The target was a fimbrial-type adhesion domain-containing protein from Pseudomonadota: MMSVSVTSTAITTLACTTPDVIVPLGSHAATEMGSMGSTTVAVNFHISMNNCPAGLGTGIGGITTVLPAIQYRIDAATTVANSAQSVVTLDSSSSATGVGVQLLDGNGAVMPLATYKTFSGYDTTNGGSYIIPFKARYYRTGNITPGSANTSMTFTMLYQ

The starting design was a 71-residue minibinder: GKYSKDDDVTISFREVSDNKVIIDINGQYRIEIPKDSNVEYSFNPDTNILRIIIDGEEFEIPLKKKYIKFQ

Co-folded model of the target and the binder:
Amino acid sequence: MMSVSVTSTAITTLACTTPDVIVPLGSHAATEMGSMGSTTVAVNFHISMNNCPAGLGTGIGGITTVLPAIQYRIDAATTVANSAQSVVTLDSSSSATGVGVQLLDGNGAVMPLATYKTFSGYDTTNGGSYIIPFKARYYRTGNITPGSANTSMTFTMLYQ
Amino acid sequence: GKYSKDDDVTISFREVSDNKVIIDINGQYRIEIPKDSNVEYSFNPDTNILRIIIDGEEFEIPLKKKYIKFQ
Repeated sequence: MMSVSVTSTAITTLACTTPDVIVPLGSHAATEMGSMGSTTVAVNFHISMNNCPAGLGTGIGGITTVLPAIQYRIDAATTVANSAQSVVTLDSSSSATGVGVQLLDGNGAVMPLATYKTFSGYDTTNGGSYIIPFKARYYRTGNITPGSANTSMTFTMLYQ
Repeated sequence: GKYSKDDDVTISFREVSDNKVIIDINGQYRIEIPKDSNVEYSFNPDTNILRIIIDGEEFEIPLKKKYIKFQ
């Protein structure tokens, strides 16, 4: 009596793939921002969410998981310079002073930090790949001295 | 609910019905499982991957922060 059965262990990833994003804001003269709250021209960018799972498929432990929404939020990785305008400070390696970076949504409205928003394009039946459009710009926060002006934010996704 | 005290990972369990619980992982993943499921987990800080085992099935959950870098 001999029976051979090979069962492979599968590892399932339960998240979209979301690459890091580099947003070049460009070189700007201080004269472009003549007063407090002045900004540079906004730069468009987007975050890609690749291969998002369906919300109505077989889930963990063999049960059907219902994920009716994908939510996302963006947080400062540095100090928040102006919470109402979603302006963050430059990172500690930057040499410029008097500027921060302002986050806007794809329509140019202020994008609140540390706040979950529902992604409206999620196809719960099929899943898929999506983008979320944004804009960003330098924002004057004080007396400007020239130098490098870099910062970062984090993107967090919530499956519900 | 219950909480894990791992410095790099926060996992909580919340009952939602007579036979279901939700696992919340770092406020990023909310996963509904049977209340009587066996749950084990381990976190690899070198890769930032949480491995979670639910009733013998193994899943990977990458907890690496995703960055938007402005320059």

The binder's last strand ran between target strands carrying Val21 to Val23 and Thr151 to Phe155. Two other binder strands met the target near Thr12 and Tyr159. All structures and binding changes here came from computation, not experiment.

## Round 1: Q71N

Q71N left predicted binding about unchanged, and the starting design remained the current lead. This terminal residue held target Val23 and Leu25 through backbone hydrogen bonds, which the shorter amide preserved.

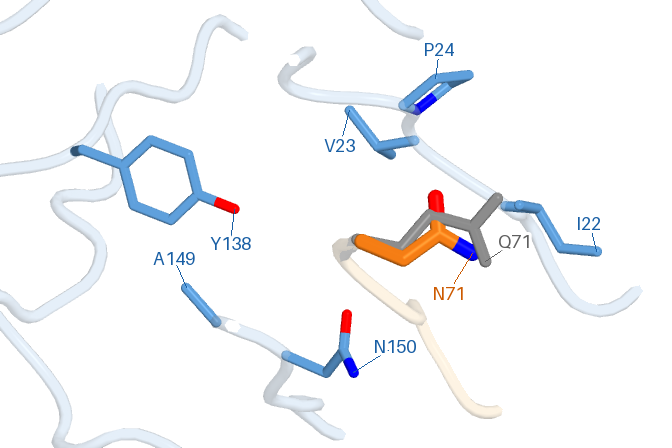
Q71N near target Val23 and Pro24, with the old side chain gray, the new one orange and target residues blue. Here and below, any dashes link polar atoms that lie close in one sampled model; the text follows the consensus of the predictions, so the two can differ.

## Round 2: Y29E + K65A + Y67T + F70M

Y29E + K65A + Y67T + F70M ranked lower and was dropped. No reliable pose emerged. Binder Tyr29 had touched target Ala15, Lys65 and Tyr67 had touched target Thr154, and Phe70 had filled a hydrophobic pocket. Losing aromatic packing may have hurt, but no edit was isolated.

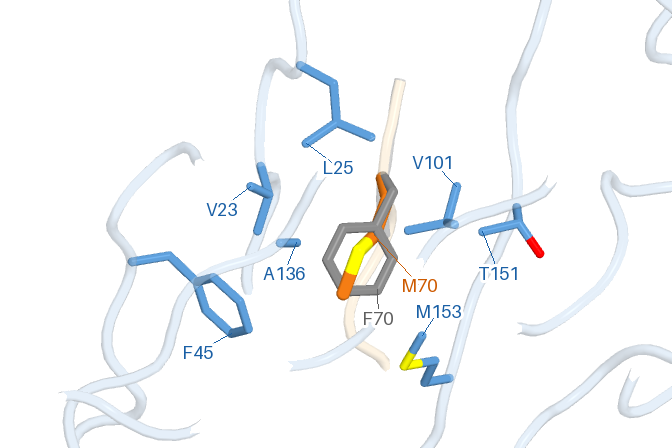
F70M among target Val23, Leu25, Phe45 and Met153.

## Round 3: Y29L + E58M + E60L + Y67W

Y29L + E58M + E60L + Y67W was a poorer predicted binder and was discarded. Both glutamates had rested against target Ile11, and the tyrosines against target Ala15 and Thr154. Without a dependable pose, the setback from these more hydrophobic replacements went unexplained.

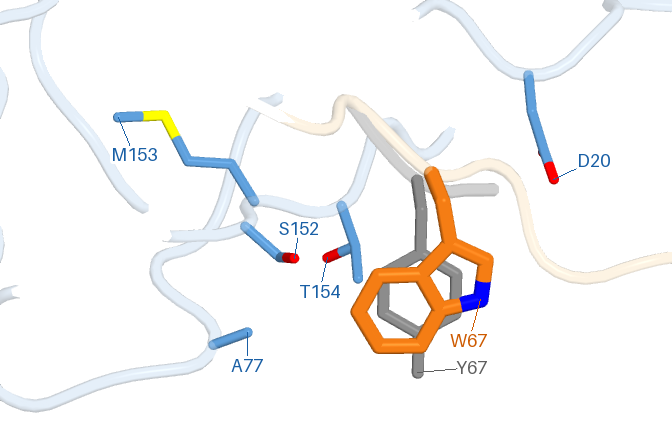
Y67W near target Asp20, Ser152 and Thr154.

## Round 4: K20R + I68Y

K20R + I68Y was predicted to diminish binding and was set aside. Binder Lys20 had no stable contact, whereas Ile68 sat against target Phe45, Ile47 and Ile74. A bulky phenol may have crowded that nonpolar pocket, though the variant's placement was too uncertain to tell.

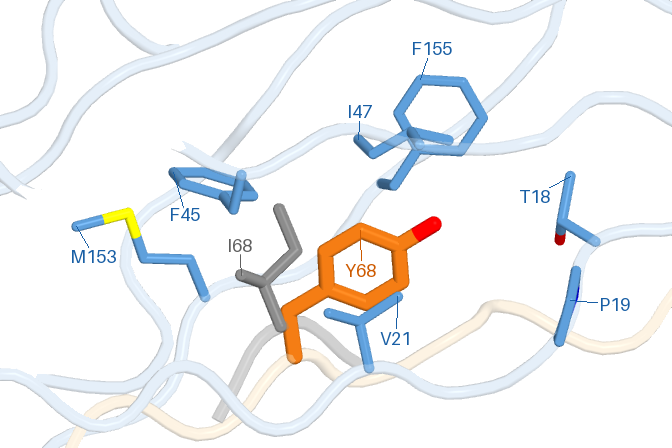
I68Y near target Phe45, Ile47 and Phe155.

## Round 5: I31Y + D46K + K66G + Q71N

I31Y + D46K + K66G + Q71N ranked far higher and became the current lead. Binder Ile31 had only grazed target Leu14; tyrosine packed against it and reached target Ile63, Thr65 and Gln160. Gly66 gave up packing on target Thr18 but kept the backbone bond to target Phe155, while binder Lys64 gained a salt bridge to target Asp20.

Position 46 made no lasting contact, and Asn71 bonded as before. The ring's reach and glycine's flexibility were plausible contributors, but this round could not separate them.

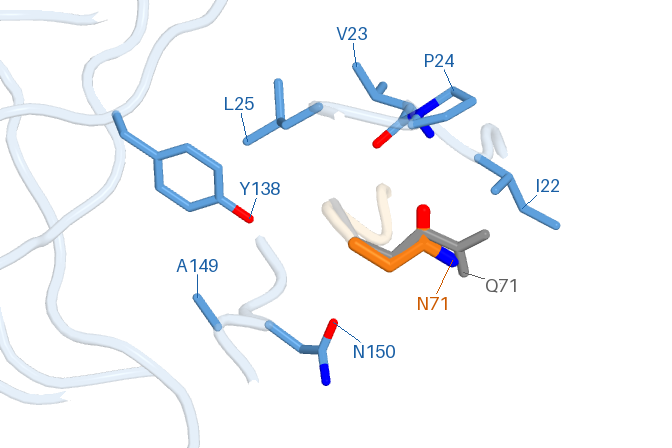
Q71N beside target Val23, Pro24 and Leu25.

## Round 6: E57D

With E57D, the design was predicted to bind more weakly, so Glu57 stayed. Glutamate had skimmed the target's Ile60 to Gly62 loop, and aspartate settled against Gly61. Elsewhere, contacts with target Tyr116, Leu14 and Leu158 were lost and others formed, suggesting that shortening the side chain disturbed the wider fit.

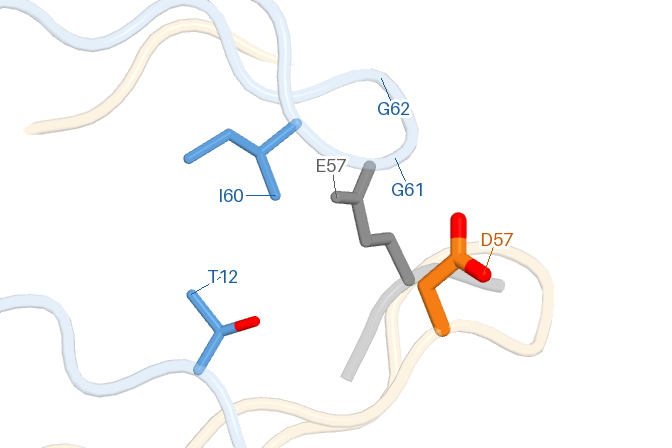
E57D beside target Ile60, Gly61 and Gly62.

## Round 7: I33L + F70I

I33L + F70I ranked lower and was not kept. Leu33 lost isoleucine's packing on target Ile63. Ile70 retained its backbone bond to target Thr151 but no longer reached target Phe45, Ala136 or Ser152, apparently underfilling the pocket. Either loss could have mattered.

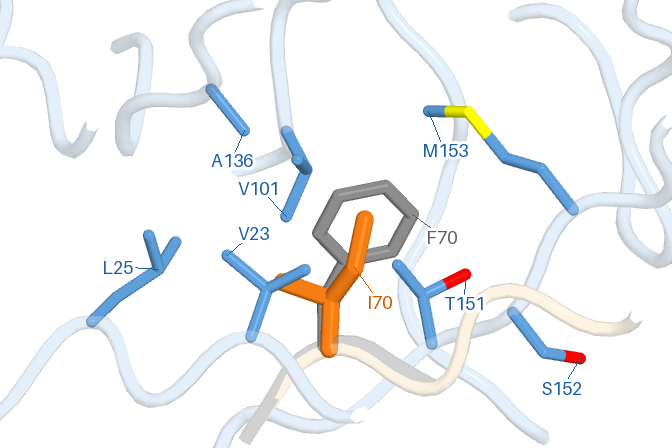
F70I among target Val23, Leu25, Val101 and Met153.

## Round 8: Y67R

Y67R was predicted to boost binding and was carried forward. Arginine kept tyrosine's backbone bonds to target Asp20 and Val21, and replaced packing on target Ser152 with a hydrogen bond. A positive hydrogen-bond donor probably suited this polar, acidic spot, although no salt bridge appeared.

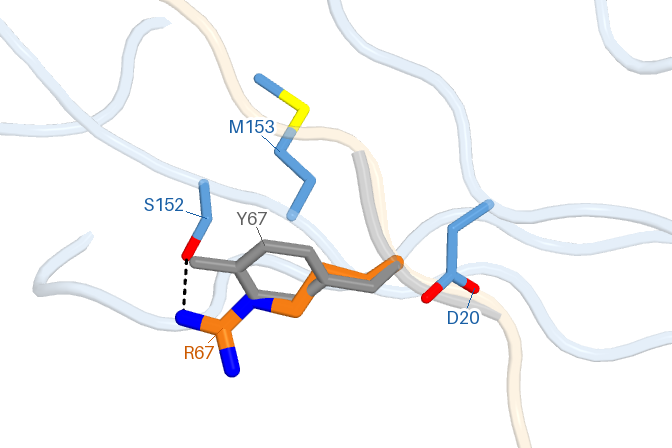
Y67R beside target Asp20 and Ser152.

## Round 9: Y31I

The reversion Y31I was a much poorer predicted binder, so tyrosine stayed. Its ring had spanned target Leu14, Leu56, Ile63, Tyr159 and Gln160; isoleucine reached only Leu14. Neighboring binder residues 32 and 33 also lost their hold on target Thr64 and Ile63. This isolated Tyr31 as important, probably for bridging separate target segments.

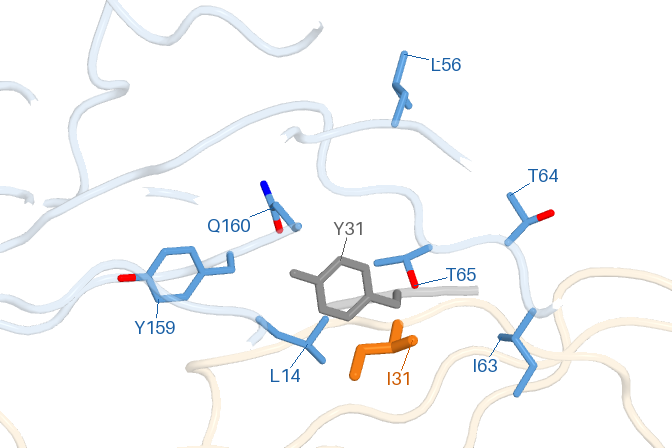
Y31I near target Leu14, Leu56, Ile63 and Tyr159.

## Round 10: E57K

E57K ranked far lower and was rejected. Lysine touched target Gly61 just as glutamate had, so local contacts did not explain the drop. As with aspartate, the binder lost its Gly27 bond to target Tyr116 and its Tyr29 packing on target Leu14. Both length and charge may have mattered.

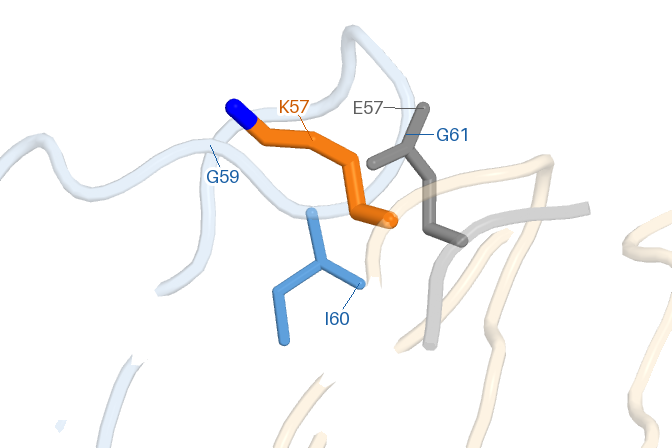
E57K beside target Ile60 and Gly61.

## Round 11: F59W + I61M

F59W + I61M was predicted to bind more tightly and became the current lead. Tryptophan kept phenylalanine's packing on target Thr12, Leu14, Ile60 and Ile63, and added target Leu56. Methionine, like isoleucine, lay against target Leu14. Between them, binder Glu60 gained hydrogen bonds to target Thr13 and Leu14. The pair probably filled this hydrophobic patch more completely, though neither was tested alone.

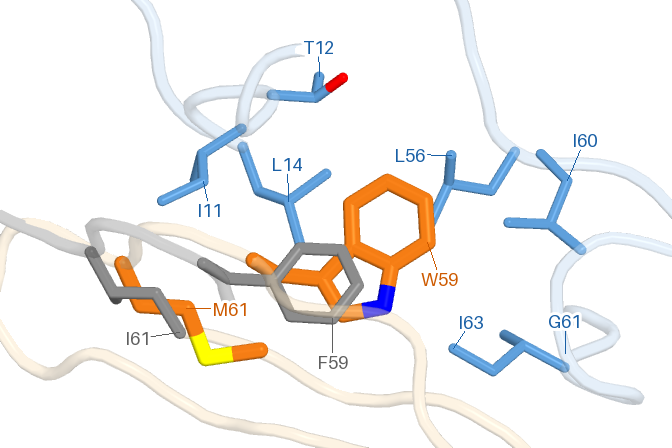
F59W + I61M near target Leu14, Leu56, Ile60 and Ile63.

## Round 12: G66K + I68K + F70E + N71Y

G66K + I68K + F70E + N71Y ranked much lower and was abandoned. It had no trustworthy pose. Binder positions 66 and 71 had supplied backbone bonds, while Ile68 and Phe70 had occupied the nonpolar groove around target Phe45. Burying charges there would likely be costly, although no single edit could be blamed.

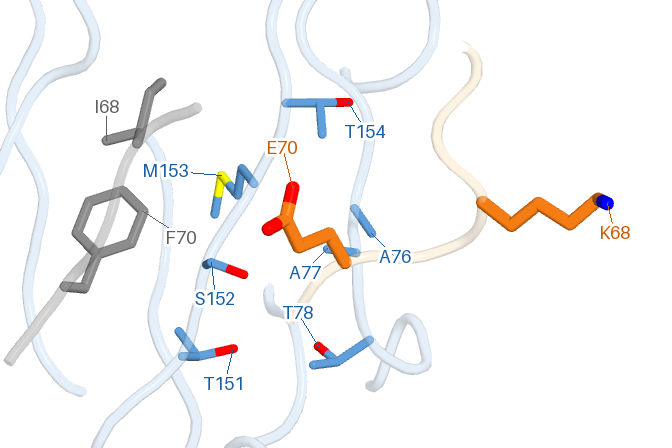
F70E and I68K near target Thr151 to Thr154, with the variant laid onto the earlier design's pose.

## Round 13: P62V + N71R

P62V + N71R was predicted to diminish binding greatly and was dropped. The binder shifted: Pro62 had packed on target Thr13 and Ala15, but valine paired with target Tyr159, which lost its backbone bond to binder Gln28. Arg71 kept its backbone bonds and added packing on target Ile22. Proline's rigidity may have helped hold the original arrangement.

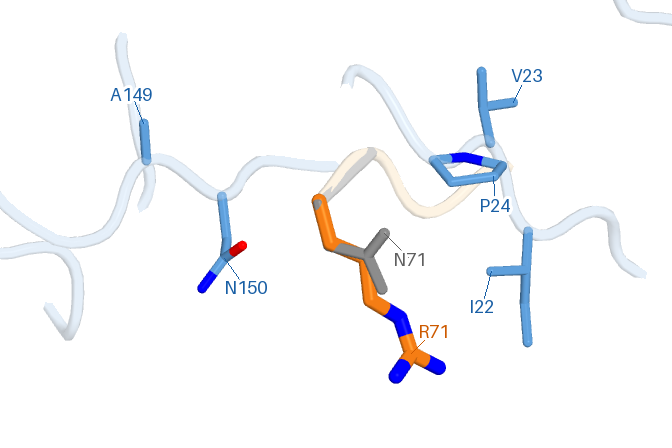
N71R near target Ile22, Val23 and Pro24.

## Round 14: G66S

G66S was a poorer predicted binder, so glycine remained. Serine kept the backbone bond to target Phe155 and added packing and hydrogen bonds with target Thr18, but binder Ile68 exchanged target Val21 for Ile47. The new contacts did not explain the decline; perhaps a side chain here strained the strand's fit.

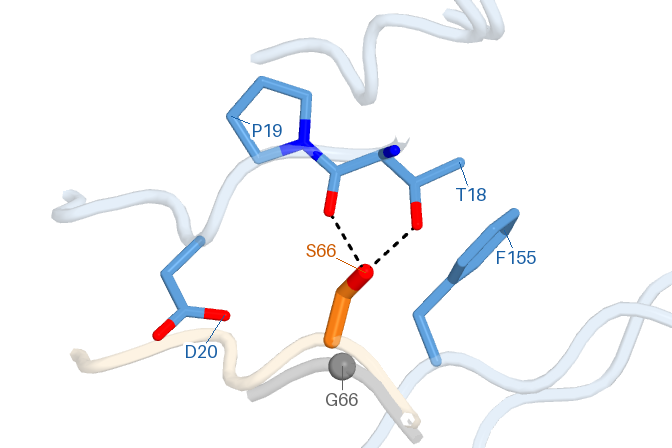
G66S beside target Thr18 and Phe155.

## Round 15: K65L + G66S

K65L + G66S ranked far lower and was discarded. Leucine packed on target Thr156, which lysine had only brushed, and serine again bonded to target Thr18. However, binder Trp59 lost target Leu56, Arg67 lost target Ser152, and Ile68 lost target Val21. Compared with serine alone, leucine seemed to add a penalty, perhaps because this loop position favored a polar residue.

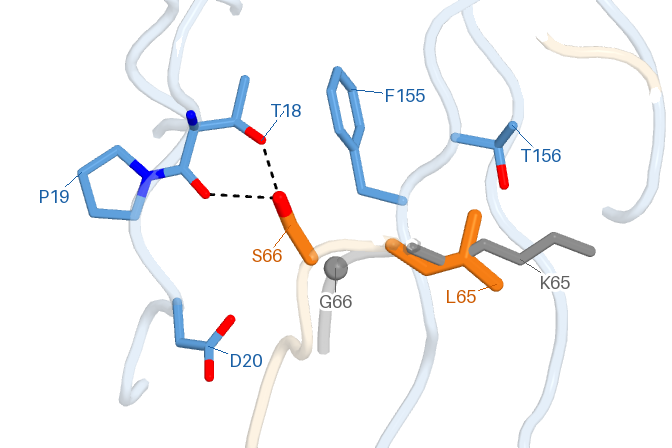
K65L + G66S near target Thr18, Phe155 and Thr156.

## Round 16: E32D + I54V

E32D + I54V was predicted to bind more weakly and was not adopted. Asp32 lost glutamate's backbone bond to target Thr64, and Val54 packed on target Ile60 instead of Ile63. Either shortening could have loosened the hold on this target loop.

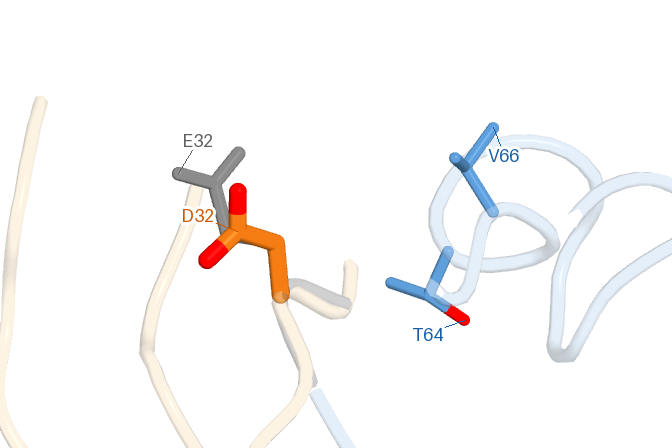
E32D near target Thr64 and Val66.

## What the target wants

The best design came from round 11 and carried I31Y + D46K + F59W + I61M + K66G + Y67R + Q71N. It ranked far above the start, with a confidently predicted interface.

Final sequence: GKYSKDDDVTISFREVSDNKVIIDINGQYRYEIPKDSNVEYSFNPKTNILRIIIDGEEWEMPLKKGRIKFN

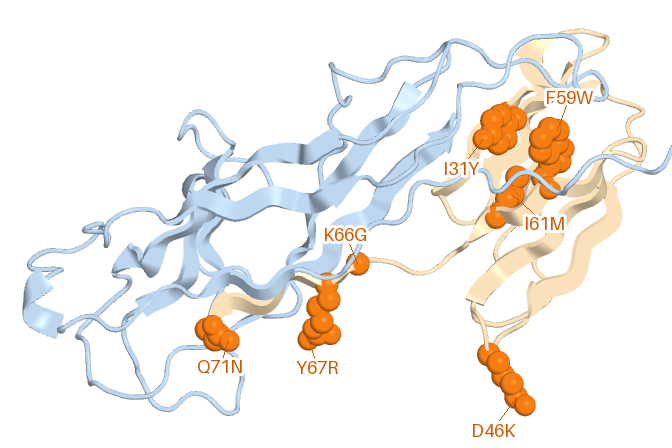
The final complex, with the target pale blue, the binder pale orange and side chains differing from the start as orange spheres.

The predictions favored a binder strand, residues 66 to 71, paired through its backbone with target strands on both sides. Along it, they favored glycine at 66, arginine at 67 near target Asp20 and Ser152, and hydrophobic Ile68 and Phe70 in the groove around target Phe45. Either amide served at 71.

At the patch around target Leu14, Leu56 and Ile63, they favored large aromatics: Tyr31 most clearly, and Trp59 together with Met61. Glu57 was worth keeping, as, less certainly, were Glu32, Ile33, Ile54, Pro62 and Lys65.

They disfavored isoleucine at 31, aspartate or lysine at 57, and serine at 66 despite its added hydrogen bonds. Combined edits also argued against putting charges into the groove or resizing its two hydrophobic anchors.